# Exploring a minibinder for bacterial ribose-5-phosphate isomerase B

The target is bacterial ribose-5-phosphate isomerase B: MKIAIGNDHAGTDYKLAIVGLLKSMSIEITNYGTDTIDSVDYADFVHPVATDVHNDDVDFGIIICGSGNGASMTANKHQKVRCALCWTKEIVQLSREHNDANILSIPARFVSLPQALEMVKTFLDTPFEGGRHERRIEKIPCS

The starting binder is: NPLYEAILEVAKELGIDDLNNYESQKLIREAVKEKFGFDDMSEDEQIEFMALFAKYYLEALAQ

Co-folded model of the target and the binder:
């Protein structure tokens, strides 16, 4: 399994913990930063993550920002991306089961660090249900 | 465990009763990082520290 990860300065500690979790699961990681406390534009790290997901170069993406809105909007400009902004385990589970989400967006200012780790585990462990949901998600791309 | 004890000590020092919100976690996290010299750690040490912090923070929430 391969995962691309990116974050702004609000998500740096969250990314460190998530990288630790993913390494313990023997998951290959591509880290697009940021690795510092310096302010960055969310599009600069989100586009590389979303591009890897769009091209099937990774299985999933994880993005961590303060509120997660701008990052999620940016990711969802990519045709094959289905980015879910989630702040509870249940929303994460449904985003996988019903929507085949391939990028998890974590709003660091609205979830605790342990909750973020639980959400990542849920995201990776929850299969897409398929069936009627497949037809519906195929309508998401504009063109 | 010294990290668990530091979490509880810092929460008490800061007067934080509710550990289950972003602001409380951020204040506790930053104070504990300072106590352990996080900024002087290698990247691999920082990764391990943050994973352990999350583990022991979860244990503190269970109290």
């Amino acid at each position: 399994m391969k995962i691309a990860i990116g974050n702004d300065h609000a998500g740096t500690d969250y990314k460190l913990a998530i990288v630790g979790l993913l390494k313990s699961m023997s998951i290959e990681i591509t880290n697009y930063g940021t690795d510092t406390i310096d302010s960055v534009d969310y599009a600069d790290f989100v586009h590389p993550v979303a591009t890897d997901v769009h091209n099937d170069d990774v299985d999933f993406g994880i993005i961590i920002c303060g509120s997660g809105n701008g990052a999620s909007m940016t990711a969802n400009k990519h045709q094959k991306v289905r980015c879910a902004l989630c702040w509870t385990k249940e929303i994460v589970q449904l985003s996988r089961e019903h929507n085949d989400a391939n990028i998890l967006s974590i709003p660091a200012r609205f979830v605790s660090l342990p909750q973020a780790l639980e959400m990542v585990k849920t995201f990776l462990d929850t299969p897409f249900e398929g069936g009627r949901h497949e037809r519906r998600i195929e309508k998401i791309p504009c063109s | 465990n010294p990290l668990y004890e530091a979490i509880l000590e810092v929460a008490k020092e800061l007067g934080i009763d509710d550990l289950n919100n972003y602001e409380s976690q951020k204040l506790i996290r930053e104070a504990v990082k300072e106590k352990f010299g996080f900024d002087d750690m290698s990247e691999d040490e920082q990764i391990e520290f943050m994973a352990l912090f999350a583990k022991y923070y979860l244990e503190a929430l269970a109290q």

All structures and binding effects described here are computed predictions, not measurements.

## 1. What do Tyr22Pro in helix 2 and Ala51Tyr in helix 3 do together?

Result: The modelled interface improves. Ala51 only grazes target Ala17, whereas Tyr51 lies against target Gly20, Leu21, Ser24 and Leu117. Pro22 trades tyrosine's packing on target Ala108 and Arg109 for a light touch on Arg109 and Phe110, and binder Gln25 loses its hydrogen bond to target Tyr14. Covering a largely nonpolar patch with a ring plausibly helps, but neither substitution is tested alone. Both are carried forward, making this mutant the parent, the design to beat.

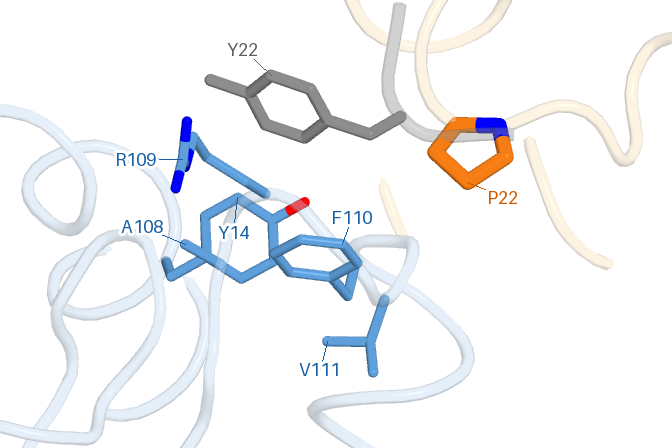
Tyr22Pro near target Tyr14 and Ala108 to Val111, with the old side chain gray, the new one orange and target residues blue. Each close-up shows one of several predicted models, with close polar atoms joined by dashes; the discussion ignores those that don't recur across predictions.

## 2. How does Ala54Arg in helix 3 fare?

Result: The predicted loss is large, and the mutant cannot be placed reliably on the target. Ala54 nestles against target Leu113 and Leu117, where a long, charged side chain probably finds neither room nor a partner. The parent stays.

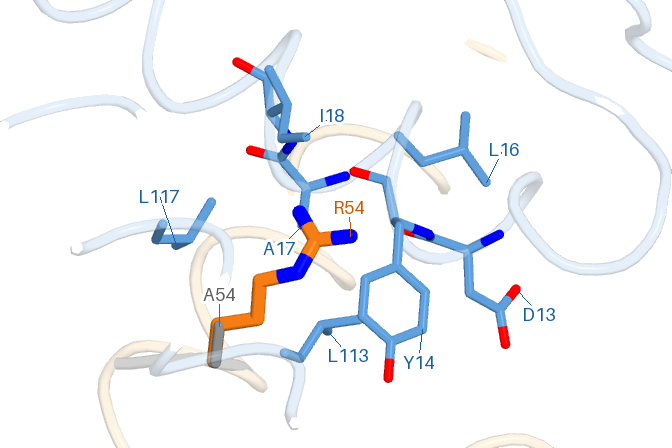
Ala54Arg overlaid on the parent's pose, near target Ala17, Leu113 and Leu117.

## 3. What happens with Arg29Asn in helix 2 plus Ala54Leu?

Result: The pair is strongly disfavored by the calculation and is dropped. Asn29 replaces arginine's salt bridge to target Asp13 with a hydrogen bond. Leu54 adds contact with target Pro114, but binder Tyr51 leaves target Leu117. New hydrogen bonds from binder Lys26 do not compensate, and either substitution could be responsible.

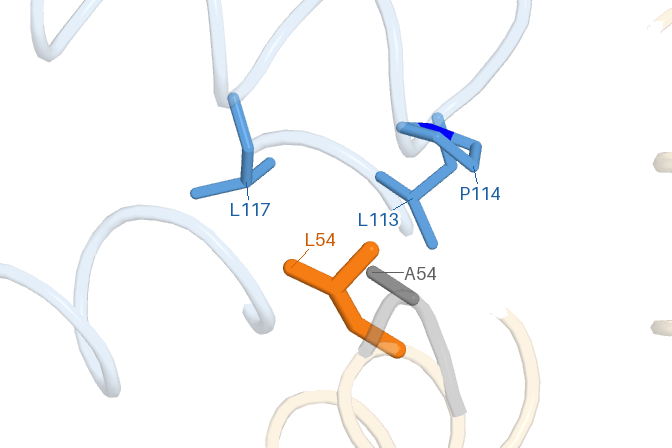
Ala54Leu beside target Leu113, Pro114 and Leu117.

## 4. What comes of combining Pro22Ala with Ile47Leu in helix 3?

Result: The modelled interface deteriorates sharply, so neither is kept. Ala22 packs against target Val111. Ile47 rests on target Val19, while Leu47 also reaches Leu16 and Lys23. Binder Asp44 loses its salt bridge to that lysine, and Tyr51 leaves target Ser24. Leucine's different branching may disturb the fit, though the substitutions act together here.

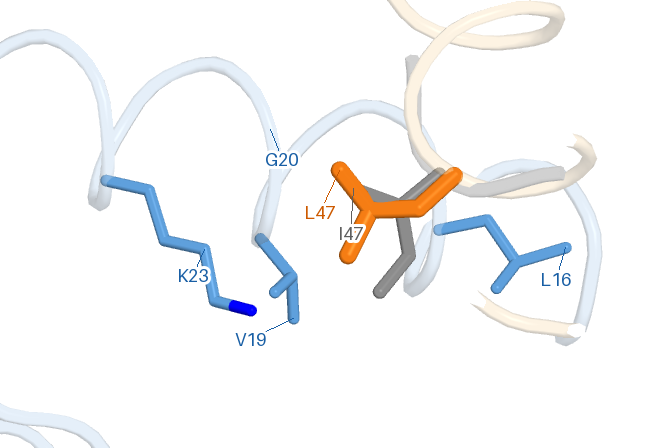
Ile47Leu among target Leu16, Val19, Gly20 and Lys23.

## 5. And if Ile47Leu is paired with Phe38Leu in a loop?

Result: This mutant also underperforms badly in silico and is set aside. Leu38 gives up phenylalanine's faint contact with target Asp13 and Leu16, while Leu47 again spreads onto target Leu16 and Lys23. As the shared substitution, Ile47Leu is the likelier cause of both predicted losses.

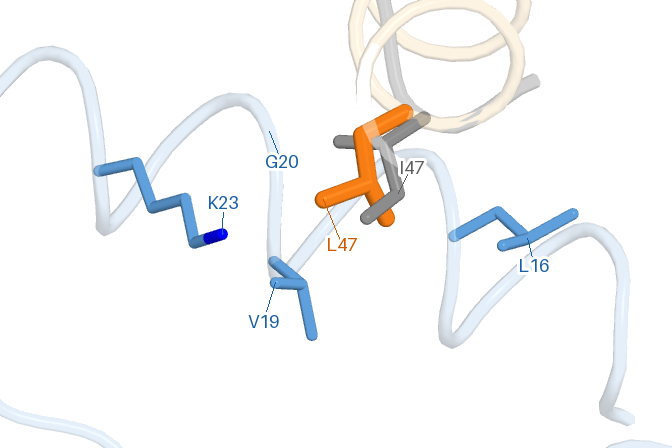
Ile47Leu with target Leu16, Val19, Gly20 and Lys23.

## 6. What is the effect of Lys33Pro in helix 2?

Result: The mutant is expected to be a weaker binder, and Lys33 is retained. The lysine packs against target Asp13 and forms a salt bridge with it, while proline makes no lasting contact. Proline also lacks a backbone hydrogen-bond donor, so strain in the helix may add to the cost.

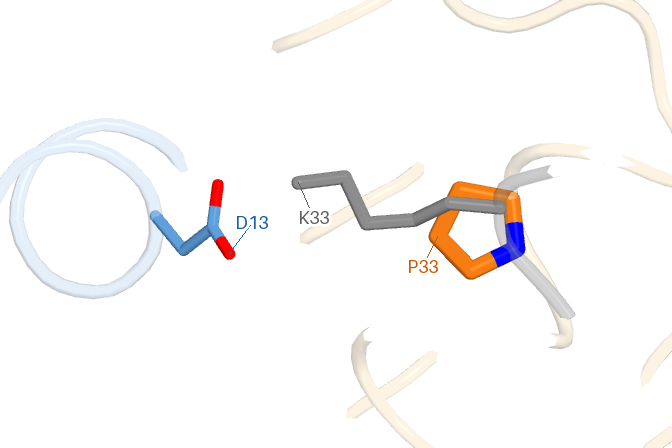
Lys33Pro next to target Asp13.

## 7. How do Glu23Gln and Arg29Met, both in helix 2, compare with the parent?

Result: The prediction is essentially unchanged, so the parent stands. Neither residue at binder position 23 engages the target. Met29 loses the salt bridge to target Asp13 but still packs there, and binder Gln25 regains its hydrogen bond to target Tyr14. A slender, flexible chain may matter more than charge at position 29.

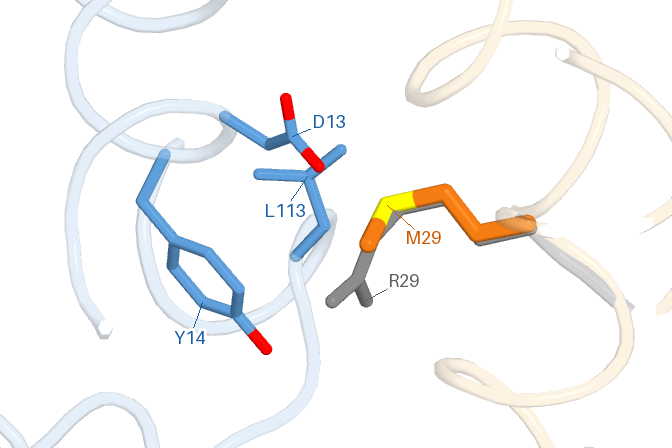
Arg29Met near target Asp13, Tyr14 and Leu113.

## 8. What about Asn1Ser at the N-terminus with Val10Ala in helix 1?

Result: The calculation rates this mutant level with the parent, and it is not adopted. Neither position has lasting contact with the target, before or after. Binder Tyr51 leaves target Ser24, suggesting that this contact is dispensable.

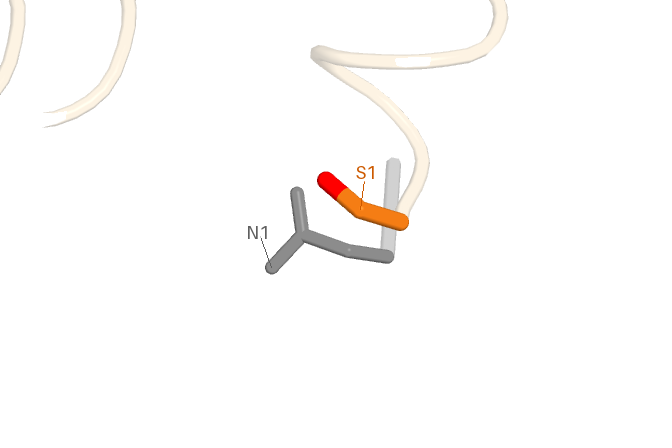
Asn1Ser, with no target residue close enough to draw.

## 9. What does Ile47His do?

Result: It brings a large predicted loss, so Ile47 remains. Histidine keeps the contact with target Val19, adds Leu16 and hydrogen-bonds to Lys23, while binder Lys33 stops packing on target Asp13. Despite the new bond, the polar ring seems to fit this nonpolar spot less well than isoleucine.

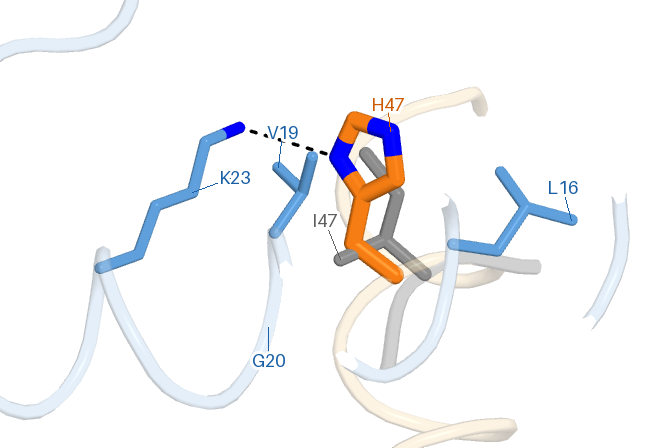
Ile47His against target Leu16, Val19 and Lys23.

## 10. Where do Pro22Glu and Phe38Tyr lead?

Result: The mutant underperforms in silico and is discarded. Glu22 brushes target Ala108 and Arg109 without forming a salt bridge, and Tyr38 touches target Asp13 and Leu16 as lightly as phenylalanine does. Binder Lys33 loses its packing on Asp13, but such small changes do not clearly explain the outcome.

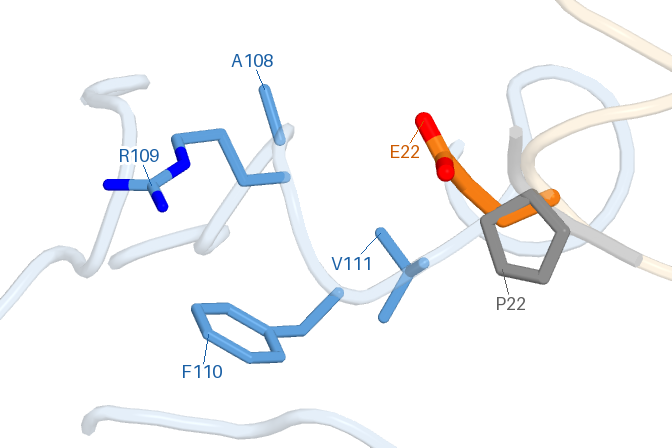
Pro22Glu near target Ala108, Arg109, Phe110 and Val111.

## 11. How does Ile47Met perform?

Result: The modelled interface deteriorates markedly, and the parent is kept. Methionine extends beyond target Val19 to Leu16, Gly20 and Lys23, and binder Asp44 loses its salt bridge to Lys23. Every replacement tried at position 47 touches more of the target yet accompanies a large predicted loss, which suggests that isoleucine's compact, beta-branched shape matters.

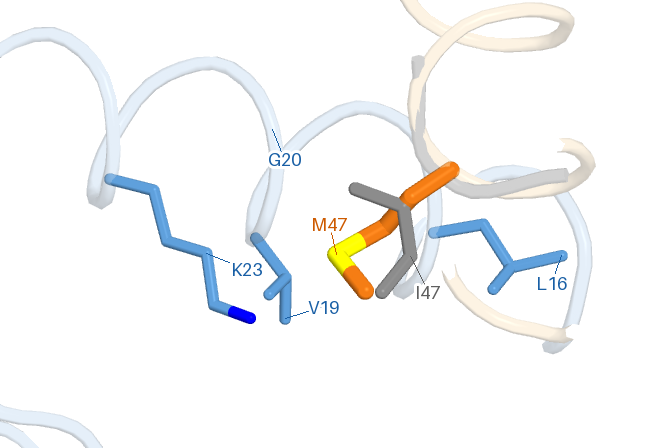
Ile47Met alongside target Leu16, Val19, Gly20 and Lys23.

## 12. What follows from Phe38Tyr together with Ala54Ser?

Result: A predicted loss follows, and neither goes forward. Tyr38 again only skims target Asp13 and Leu16, and binder Lys33 again stops packing on Asp13. Ser54 preserves alanine's contacts with target Leu113 and Leu117 but brings a hydroxyl to nonpolar neighbors. That may be costly, although Phe38Tyr could equally account for the decline.

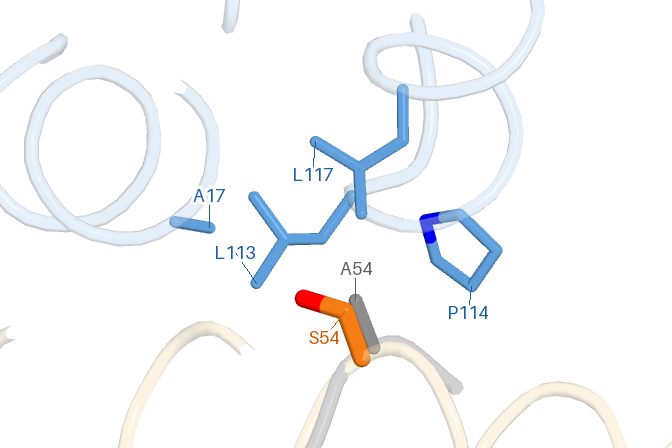
Ala54Ser near target Ala17, Leu113, Pro114 and Leu117.

## 13. How does the binder respond to Arg29His?

Result: It is expected to be a much weaker binder, so Arg29 stays. His29 packs on target Asp13 and Leu113 without a salt bridge. Since the mutant with Met29 tolerates losing that bridge, the short, rigid ring is a likelier problem than the missing charge.

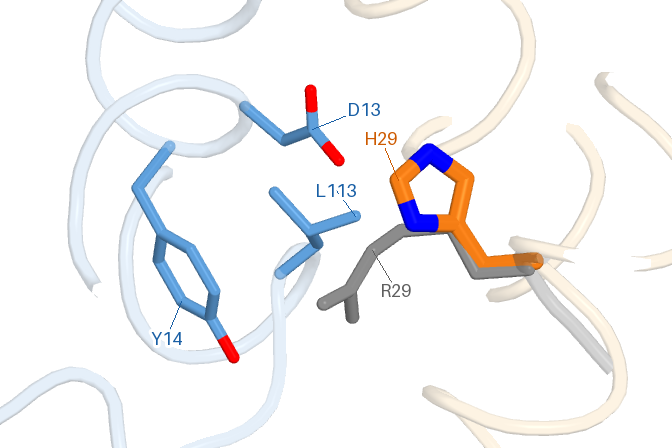
Arg29His beside target Asp13, Tyr14 and Leu113.

## 14. What changes with Met50His in helix 3?

Result: The calculation heavily disfavors it, leaving the parent in place. His50 keeps methionine's contacts with target Asp13, Leu16 and Ala17 and adds a hydrogen bond to Asp13. However, binder Tyr51 pulls away from target Ser24 and Leu117. A polar ring may sit poorly here and unsettle the neighboring packing.

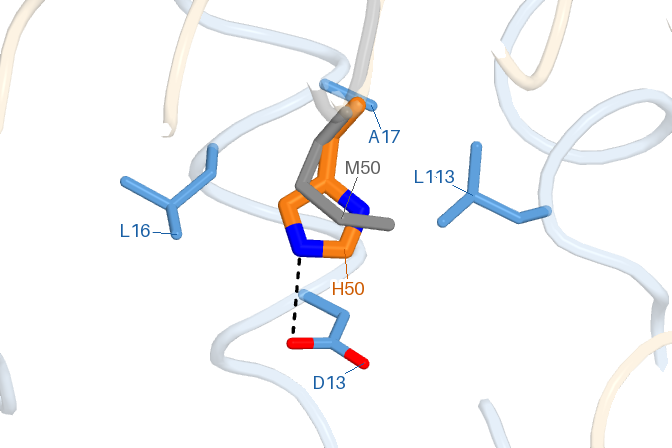
Met50His against target Asp13, Leu16 and Ala17.

## 15. What do Met50Leu and Phe53Ala, both in helix 3, produce?

Result: The modelled interface holds about steady, and the parent is retained. Leu50 covers target Asp13, Leu16 and Ala17 just as methionine does, consistent with a preference for nonpolar, ring-free chains. Ala53 gives up phenylalanine's contact with target Leu113, which binder Arg29 now reaches. Phe53 appears nonessential, although the substitutions could offset each other.

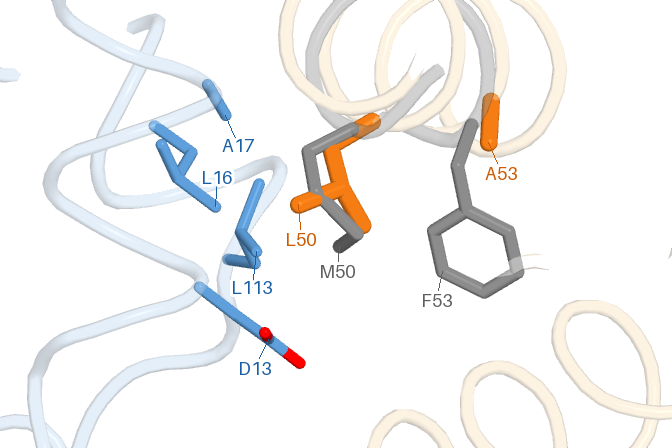
Met50Leu and Phe53Ala near target Asp13, Leu16, Ala17 and Leu113.

## 16. What is the outcome of Arg29Tyr?

Result: The mutant underperforms by a wide margin in silico and is dropped. No dependable bound arrangement emerges, so its contacts are unknown. Together with Arg29His, this suggests that rings cannot replace a flexible chain beside target Asp13.

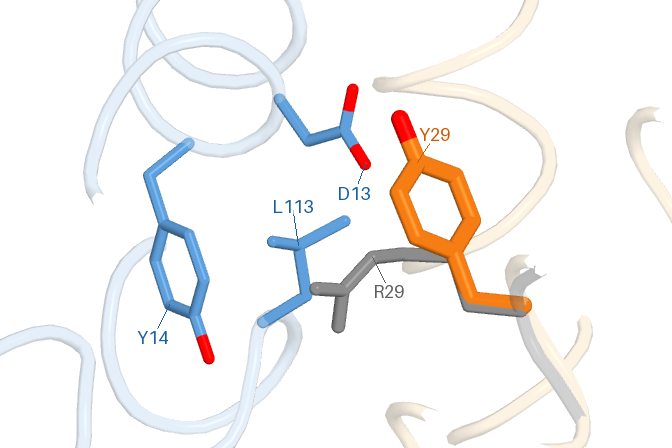
Arg29Tyr superimposed on the parent's pose, near target Asp13, Tyr14 and Leu113.

## 17. What does Ala54Leu do on its own?

Result: The predicted loss is severe, with no trustworthy model of the complex, and Ala54 is kept. Leucine is chemically suited to target Leu113 and Leu117, so its bulk is the probable obstacle. This substitution could be enough to explain mutant 3, leaving the effect of Arg29Asn unresolved.

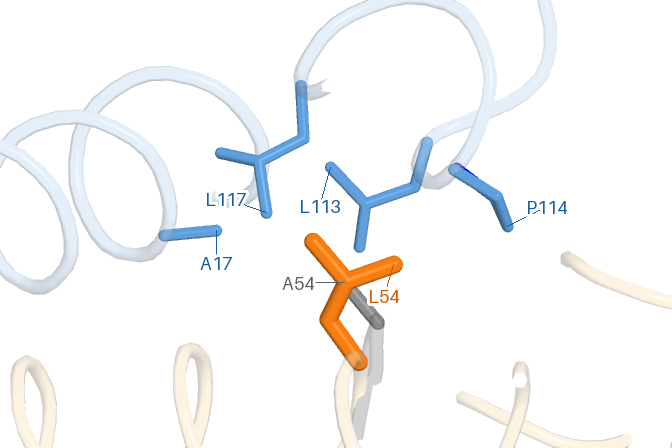
Ala54Leu among target Ala17, Leu113, Pro114 and Leu117.

## 18. How does Gln25Glu in helix 2 fare?

Result: It gives a predicted gain and is carried forward. In the parent, Gln25 packs on target Ser112. Glu25 also packs on Leu113 and Pro114 and hydrogen-bonds to the Leu113 backbone. A carboxylate is a good acceptor for backbone amides at the start of a helix, which may explain the gain. Binder Arg29 also reaches target Leu113 and Leu58 reaches target Glu118, while Ala54 leaves Leu113.

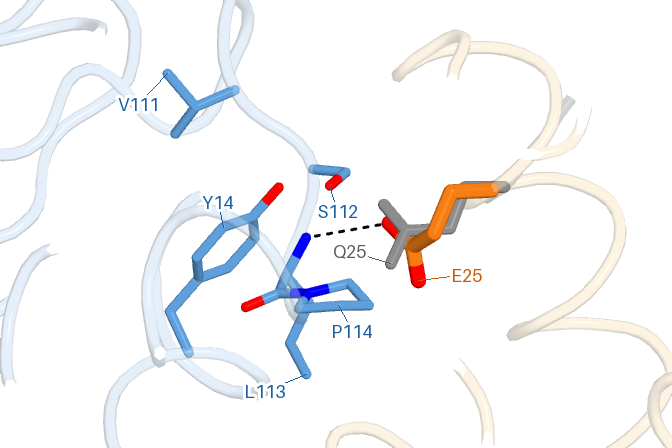
Gln25Glu beside target Ser112, Leu113 and Pro114.

## What does this target want from a binder?

Mutant 18 is the best design overall, carrying Tyr22Pro, Gln25Glu and Ala51Tyr. Its modelled interface is confident and far outperforms the starting one in silico.

Its sequence is: NPLYEAILEVAKELGIDDLNNPESEKLIREAVKEKFGFDDMSEDEQIEFMYLFAKYYLEALAQ

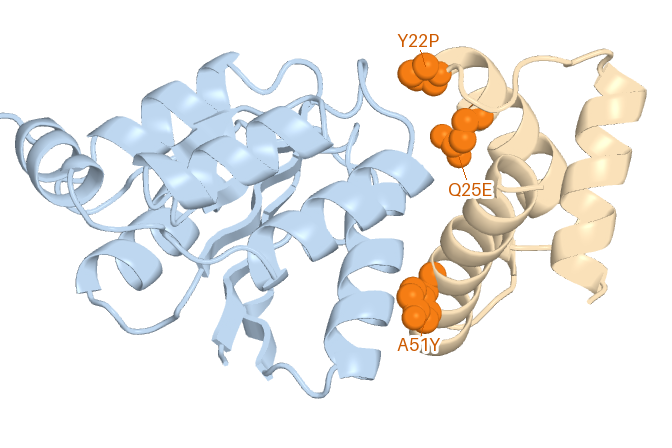
The final complex, with the target pale blue, the binder pale orange and side chains that differ from the start as orange spheres.

On binder helix 2, the predictions favor glutamate at 25 against the target's Leu113 backbone, and Arg29 and Lys33 beside target Asp13. Methionine also appears acceptable at 29. Pro22 rests on target Phe110 to Ser112, though its own contribution is not isolated.

On helix 3, they favor closely fitted packing: isoleucine at 47 on target Val19, methionine or perhaps leucine at 50 on Leu16 and Ala17, and a small alanine at 54 against Leu117. Tyr51, introduced together with Pro22, spans target Gly20, Leu21, Ser24 and Leu117. Binder Tyr57 and Leu58 cover target Pro114, but alternatives there are untested.

The calculations argue against rings at 29, proline at 33, leucine, methionine or histidine at 47, histidine at 50, and bulk at 54. In these models, added contacts often fail to make up for a side chain of unsuitable shape.